# Nanobody design against a bacterial nucleotidyltransferase domain-containing protein

The site on this bacterial nucleotidyltransferase domain-containing protein poses a mixed chemical problem. Nonpolar side chains from a helix and a strand lie beside exposed backbone groups and several lysines, so a binder has to cover greasy surface without stranding polar atoms. All structures and binding outcomes here are computed predictions, and none is an experimental measurement.

Target: MKKDKEDIQIQLEPTMLQEIIKRIRDFCPEKIILFGSYGYGKPTIDSDIDLLIIKNNVESKRKESVKIRKELRGFKKPFDIIVTTTQEFEFYSNKWINSVFAEAKRKGIVVYERA

Starting nanobody: EVQLVESGGGLVQAGDSLRLSCTASGRISVLFARAWFRQAPGKEREFVSVIKIVVLTTDYADSVRGRFSISADSAKNTVYLQMNSLKPEDTAVYYCAVGRQRLNTDPRDPASYDHWGQGTQVTVSS

Co-folded model of the target and the binder:
Amino acid sequence: MKKDKEDIQIQLEPTMLQEIIKRIRDFCPEKIILFGSYGYGKPTIDSDIDLLIIKNNVESKRKESVKIRKELRGFKKPFDIIVTTTQEFEFYSNKWINSVFAEAKRKGIVVYERA
Amino acid sequence: EVQLVESGGGLVQAGDSLRLSCTASGRISVLFARAWFRQAPGKEREFVSVIKIVVLTTDYADSVRGRFSISADSAKNTVYLQMNSLKPEDTAVYYCAVGRQRLNTDPRDPASYDHWGQGTQVTVSS
Repeated sequence: MKKDKEDIQIQLEPTMLQEIIKRIRDFCPEKIILFGSYGYGKPTIDSDIDLLIIKNNVESKRKESVKIRKELRGFKKPFDIIVTTTQEFEFYSNKWINSVFAEAKRKGIVVYERA
Repeated sequence: EVQLVESGGGLVQAGDSLRLSCTASGRISVLFARAWFRQAPGKEREFVSVIKIVVLTTDYADSVRGRFSISADSAKNTVYLQMNSLKPEDTAVYYCAVGRQRLNTDPRDPASYDHWGQGTQVTVSS
């Protein structure tokens, strides 16, 4: 039986995203923004789940992103994790109009905010 | 292609309860803000309640806080509005809306919502 291939839409299931966010909360984010194709494009089966993690303080953004990516290994999905600070995000999202920060500010989907 | 179907409206007496449902279909995976608005004849559409389904946070208009409760069943793509202690002032068409949550959007503003249902009538008699 042939599948109707053209009607299949790639979507990020809300329950999977809830679990992803639950895992990231242990890293004390202020905000998490979904960007890239899952946020505002047309994702394919090979697309990364692109997450911007905004924290008030972080000692090493690179080390933190590695730790978060490690925590998400169980999902068997490719992730692109960018860690930044609130101050850095506000500065670069305003100053560099073509940056990933500016695009995430304009088009990104807020999937978590600390109360 | 997103469709929203409201149900559960009707005629009740003051003090009664009703539960509204809104079931969504289509490409809704990034539409994480799920809201109820209402519109009485001759008035502008007003915010009632919102739930943000990923983190399950809620907000309410002051006029309904403590009486209405919003909840969601993500497996069924359905949002509910439990309306208790209904008053004649609650008489309106109730609309379900879904939208994205962007940094600079106000979830109480109807303009923040991408898709709307056709509405369900709630009438509360004295």

Numbering runs sequentially along each chain and follows no antibody scheme. At the start, the nanobody's CDR1 lies against target Gln11, Leu17, Ile109 and Val111. CDR2 covers the helix bearing Pro14 and Gln18, and CDR3 meets the strand at Val110. Every mutation is in the nanobody, and each mutant is compared with the working design, the most favorable sequence up to that point.

1. Gln101→Leu in CDR3 appears to impair binding in the prediction. Gln101 rests against target Val110, and their backbones share a hydrogen bond. Leucine could in principle keep that bond, so a polar side chain may suit this strand edge better, but the mutant cannot be placed reliably enough to tell.

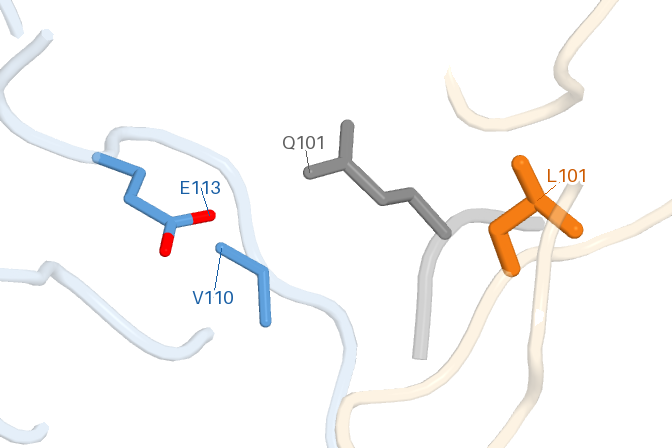
Gln101→Leu near target Val110 and Glu113, with the old side chain gray, the new one orange and target residues blue. These views use one predicted model apiece and draw its polar contacts as dashes; only those that persist from model to model count as bonds in the text.

2. When Ser29→Asn and Phe32→Leu in CDR1 are modeled with Val54→Thr and Val55→Pro in CDR2, the complex is destabilized. Originally Ser29 meets target Gln11, Phe32 covers Leu17, Ile109 and Val111, Val54 lies on Leu17 and Gln18, and Val55 touches Tyr112. No dependable binding mode emerges. Reduced nonpolar coverage is a plausible cause, though no single mutation can be blamed.

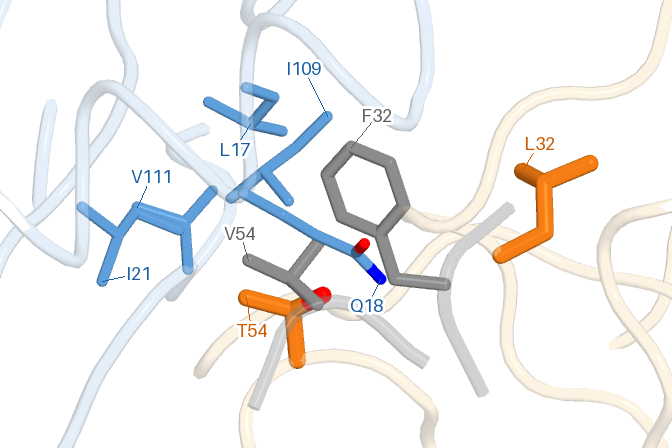
Val54→Thr and Phe32→Leu with target Leu17, Gln18, Ile21, Ile109 and Val111.

3. Gly26→Ser in CDR1 with Arg102→Leu in CDR3 is predicted to be unfavorable for binding. Gly26 only grazes target Gln11, and Arg102 brushes Arg106, Lys107, Gly108 and Val110. The mutant's placement is uncertain, and such faint contacts do not explain the loss.

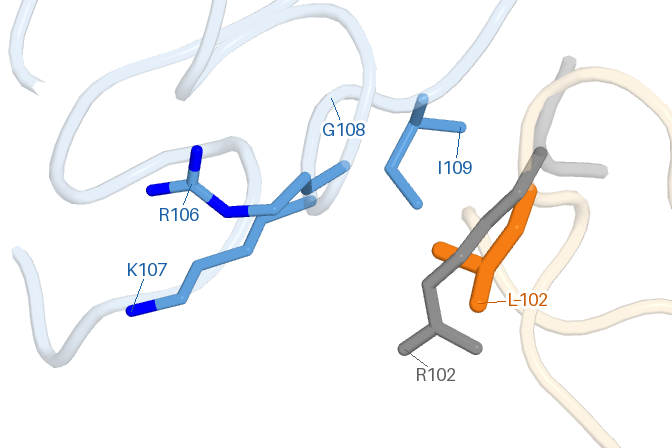
Arg102→Leu beside target Arg106, Lys107, Gly108 and Ile109.

4. Note on Val54→Ile in CDR2: it improves predicted affinity. Valine contacts target Leu17 and Gln18, while isoleucine also reaches Pro14 and Ile21. The extra carbon probably lets it cover more of the helix's nonpolar face. This mutant becomes the working design.

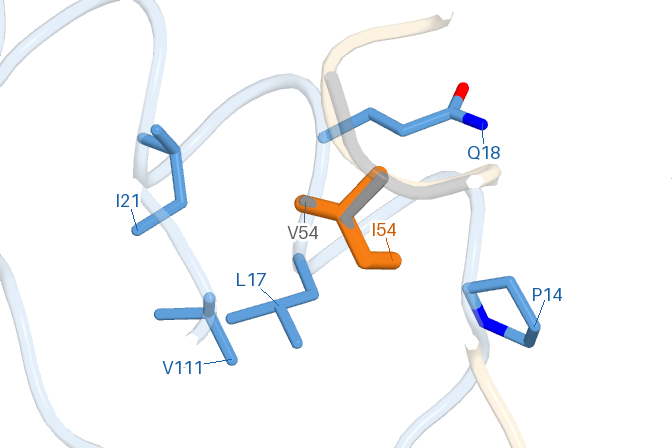
Val54→Ile with target Pro14, Leu17, Gln18, Ile21 and Val111.

5. The short version for Leu103→Ala in CDR3: likely much worse binding. Leu103 nestles among target Ile33, Phe89, Val110, Lys31 and Lys105, whose lysine stems also offer nonpolar surface. The mutant has no trustworthy docked position, presumably because a methyl group leaves this patch largely uncovered.

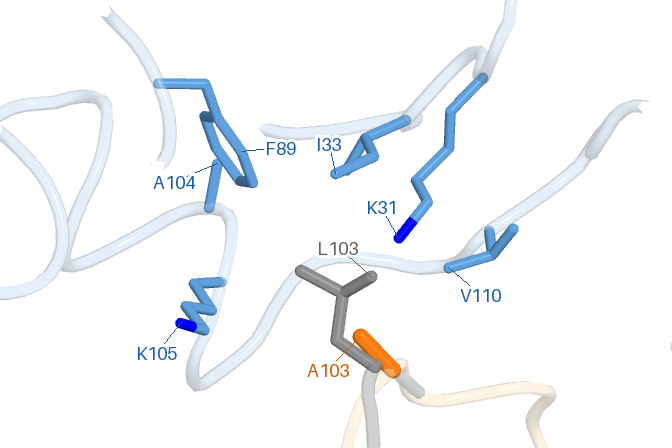
Leu103→Ala among target Lys31, Ile33, Phe89, Lys105 and Val110.

6. Ser29→Asn with Arg102→Thr, Leu103→Asn and Asn104→Leu appears to impair modeled binding. Asn103 hydrogen-bonds to target Lys31 and still touches Lys105, but gives up Ile33, Phe89 and Val110. Thr102 loses arginine's bond to the Lys107 backbone, Leu104 newly meets Lys105 and Arg106, and Asn29 only skims Gln9 and Gln11. The nanobody shifts, with its Leu31 displacing Phe32 from target Leu17 and Ile109. Together, the new contacts seem poor compensation for the old.

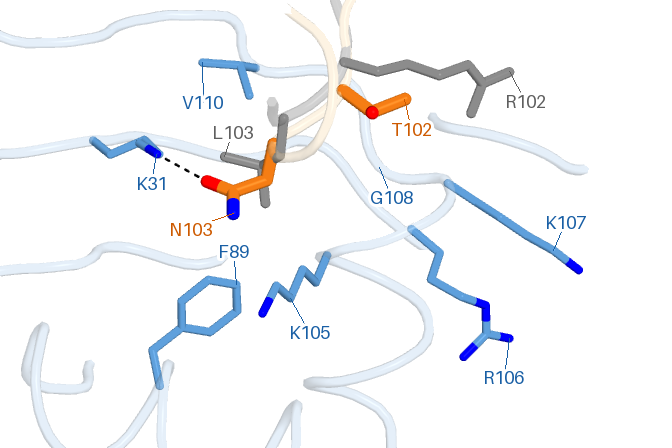
Leu103→Asn and Arg102→Thr near target Lys31, Phe89, Lys105, Lys107 and Val110.

7. When Lys52→Gln and Leu56→Gly are modeled in CDR2, the complex is destabilized. Neither original residue holds a steady contact, nor does Gly56, while Gln52 gains a hydrogen bond to the backbone of target Val110. The contacts do not account for the decline, although glycine could loosen the loop.

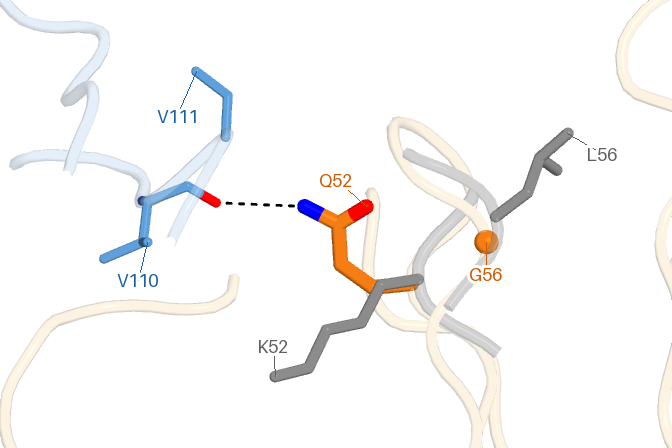
Lys52→Gln and Leu56→Gly with target Val110 and Val111.

8. Lys52→Gln alone is unfavorable for predicted binding. Gln52 makes only glancing contact with target Val110 and Val111, and nanobody Gln101 stops resting against Val110. The glutamine may disturb its neighbor without earning a bond of its own.

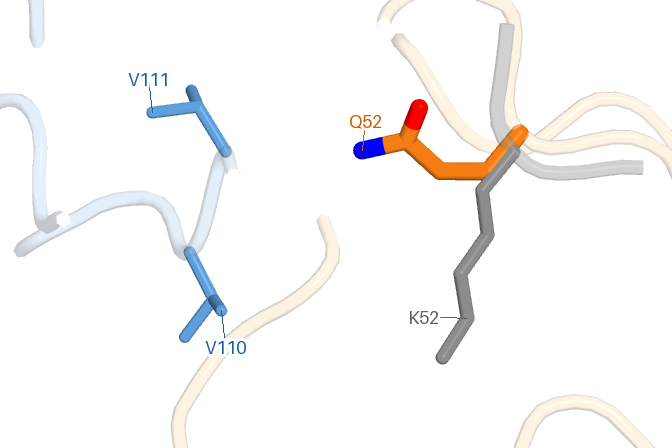
Lys52→Gln near target Val110 and Val111.

9. Note on Ser29→Ile in CDR1: it sharply weakens predicted affinity. Serine sits against target Gln11, and the isoleucine mutant finds no convincing placement. A bulky, branched side chain may not fit with the surrounding loops as they stand.

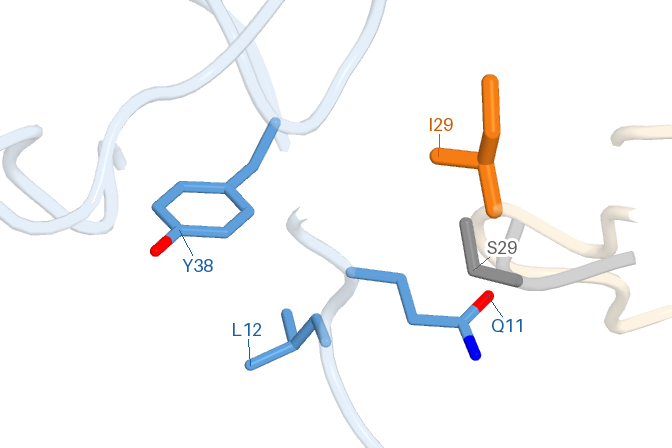
Ser29→Ile laid onto the earlier design's pose, with target Gln11, Leu12 and Tyr38.

10. The short version for Ser29→Ile with Phe32→Ile, Val55→Gln and Leu103→Val: likely better binding. Ile29 now lies on target Leu12, Pro14 and Leu17, while Ile32 retains only Ile109. Where Val55 made only light contact, Gln55 lies along Tyr112 and Glu113 and hydrogen-bonds to the Glu113 backbone. Val103 keeps only Lys105, nanobody Arg102 bonds to the Arg106 backbone, and Ile54 leaves Ile21. Since Ser29→Ile fares badly alone, its effect depends on the accompanying changes; perhaps the smaller residue at 32 lets CDR1 settle differently. The whole set is carried forward.

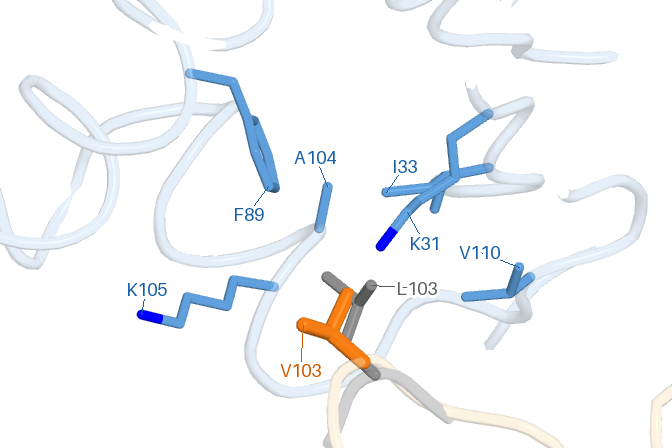
Leu103→Val among target Lys31, Ile33, Phe89, Lys105 and Val110.

11. Gln101→Asn appears to improve binding in the model. The backbone-to-backbone bond with target Val110 persists, and the shorter side chain adds its own hydrogen bond to that residue's backbone. Asparagine seems to put an amide at the right distance, something leucine cannot offer. Nanobody Ile54 gains Val111 and Val103 gains Ile33, though Arg102 lets go of Arg106 and Lys107. Asn101 joins the working design.

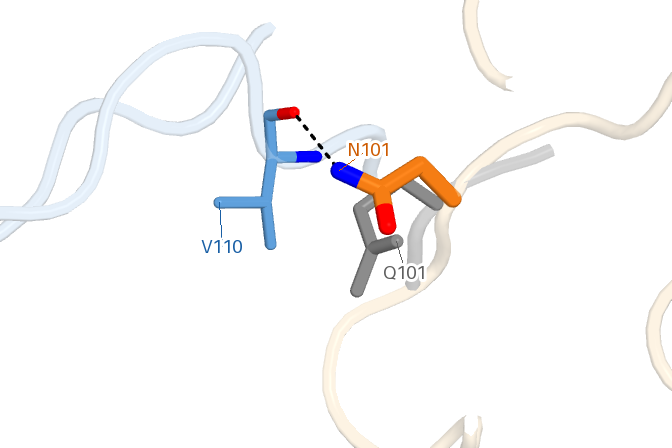
Gln101→Asn beside target Val110.

12. When Val30→Pro in CDR1 is modeled with Lys52→Gln, the complex is stabilized. Proline keeps valine's contacts with target Gly39 and Ile109, and nanobody Ile28 reaches Pro14. Gln52 now hydrogen-bonds to the backbones of Val110 and Val111. Its earlier setbacks suggest that it needs suitable neighbors, possibly the shorter Asn101, but the credit cannot be divided between these mutations. Both are kept.

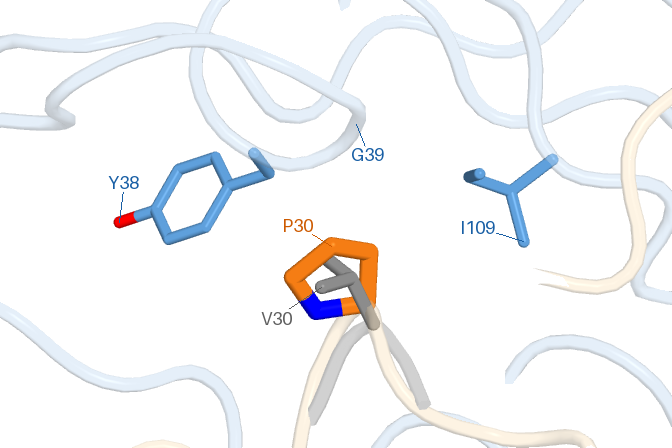
Val30→Pro with target Tyr38, Gly39 and Ile109.

13. Pro30→Gly is computed to be unfavorable for binding. Glycine loses target Gly39 and scarcely reaches Ile109. Nanobody Arg27 loses Pro43 and its bonds to the Ser37 and Gly41 backbones. Ile29 picks up Gln11 and Tyr38, and Arg100 bonds to the Gly39 backbone, but these gains apparently cannot replace proline's bulk and stiffness.

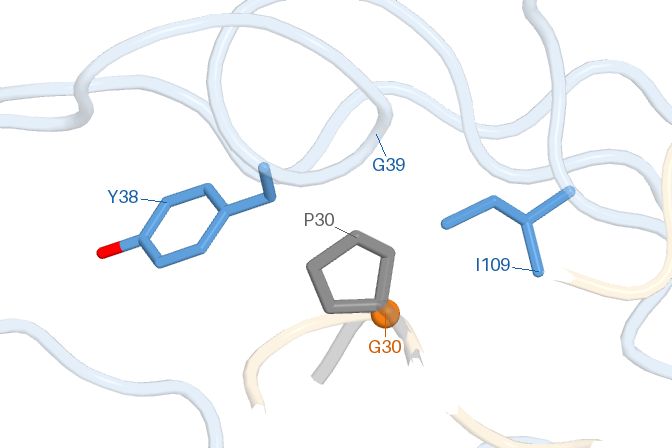
Pro30→Gly with target Tyr38, Gly39 and Ile109.

14. Note on Ala33→Leu in CDR1: it improves predicted affinity. Neither side chain makes lasting contact with the target, although nanobody Arg102 returns to Lys107. The benefit is probably indirect, perhaps through better support of the loops. Leu33 enters the working design.

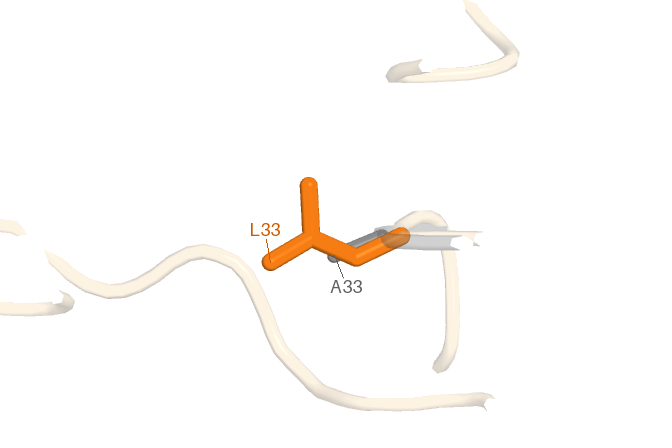
Ala33→Leu, with no target residue close enough to be drawn.

15. The short version for Ile53→Gly in CDR2: likely much worse binding. Ile53 covers target Pro14 and hydrogen-bonds through its backbone to Gln18. Glycine does neither and merely brushes Val110. Nanobody Gln52 also loses its bond to Val111, while Gln55 gains contact with Glu113. Ile53 probably both grips the helix and holds CDR2 in shape.

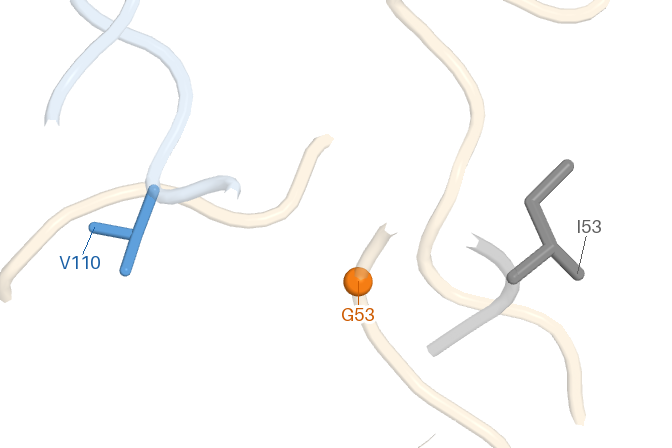
Ile53→Gly near target Val110, with the old binder laid onto the new pose.

The best design overall is mutant 14, which has a confidently modeled interface and is predicted to bind far better than the starting nanobody. It carries Ile29, Pro30, Ile32, Leu33, Gln52, Ile54, Gln55, Asn101 and Val103.

Final nanobody: EVQLVESGGGLVQAGDSLRLSCTASGRIIPLILRAWFRQAPGKEREFVSVIQIIQLTTDYADSVRGRFSISADSAKNTVYLQMNSLKPEDTAVYYCAVGRNRVNTDPRDPASYDHWGQGTQVTVSS

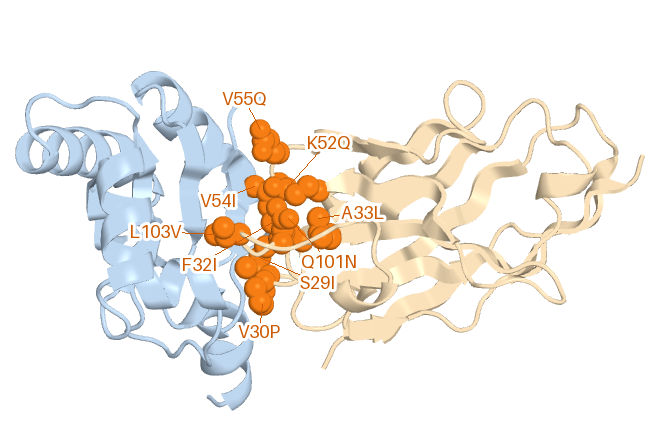
The final complex, with the target pale blue, the nanobody pale orange and side chains that differ from the start as orange spheres.

The predictions favor branched nonpolar side chains over target Leu12, Pro14 and Leu17, supplied by nanobody Ile28, Ile29, Ile53 and Ile54. Nanobody Pro30 and Ile32 extend this cover to Ile109 and Val111. Along the target strand, they favor amides that reach the backbone: Asn101 to Val110, Gln52 to Val111 and Gln55 to Glu113. Position 103 appears to need nonpolar bulk near target Lys105, as leucine or, in combination, valine. Leucine is preferred to alanine at 33 despite making no direct contact.

The predictions argue against glycine at 30 or 53, alanine at 103 and leucine at 101. Ile29 and Gln52 are favored only alongside other changes, and each lowers predicted binding when introduced alone.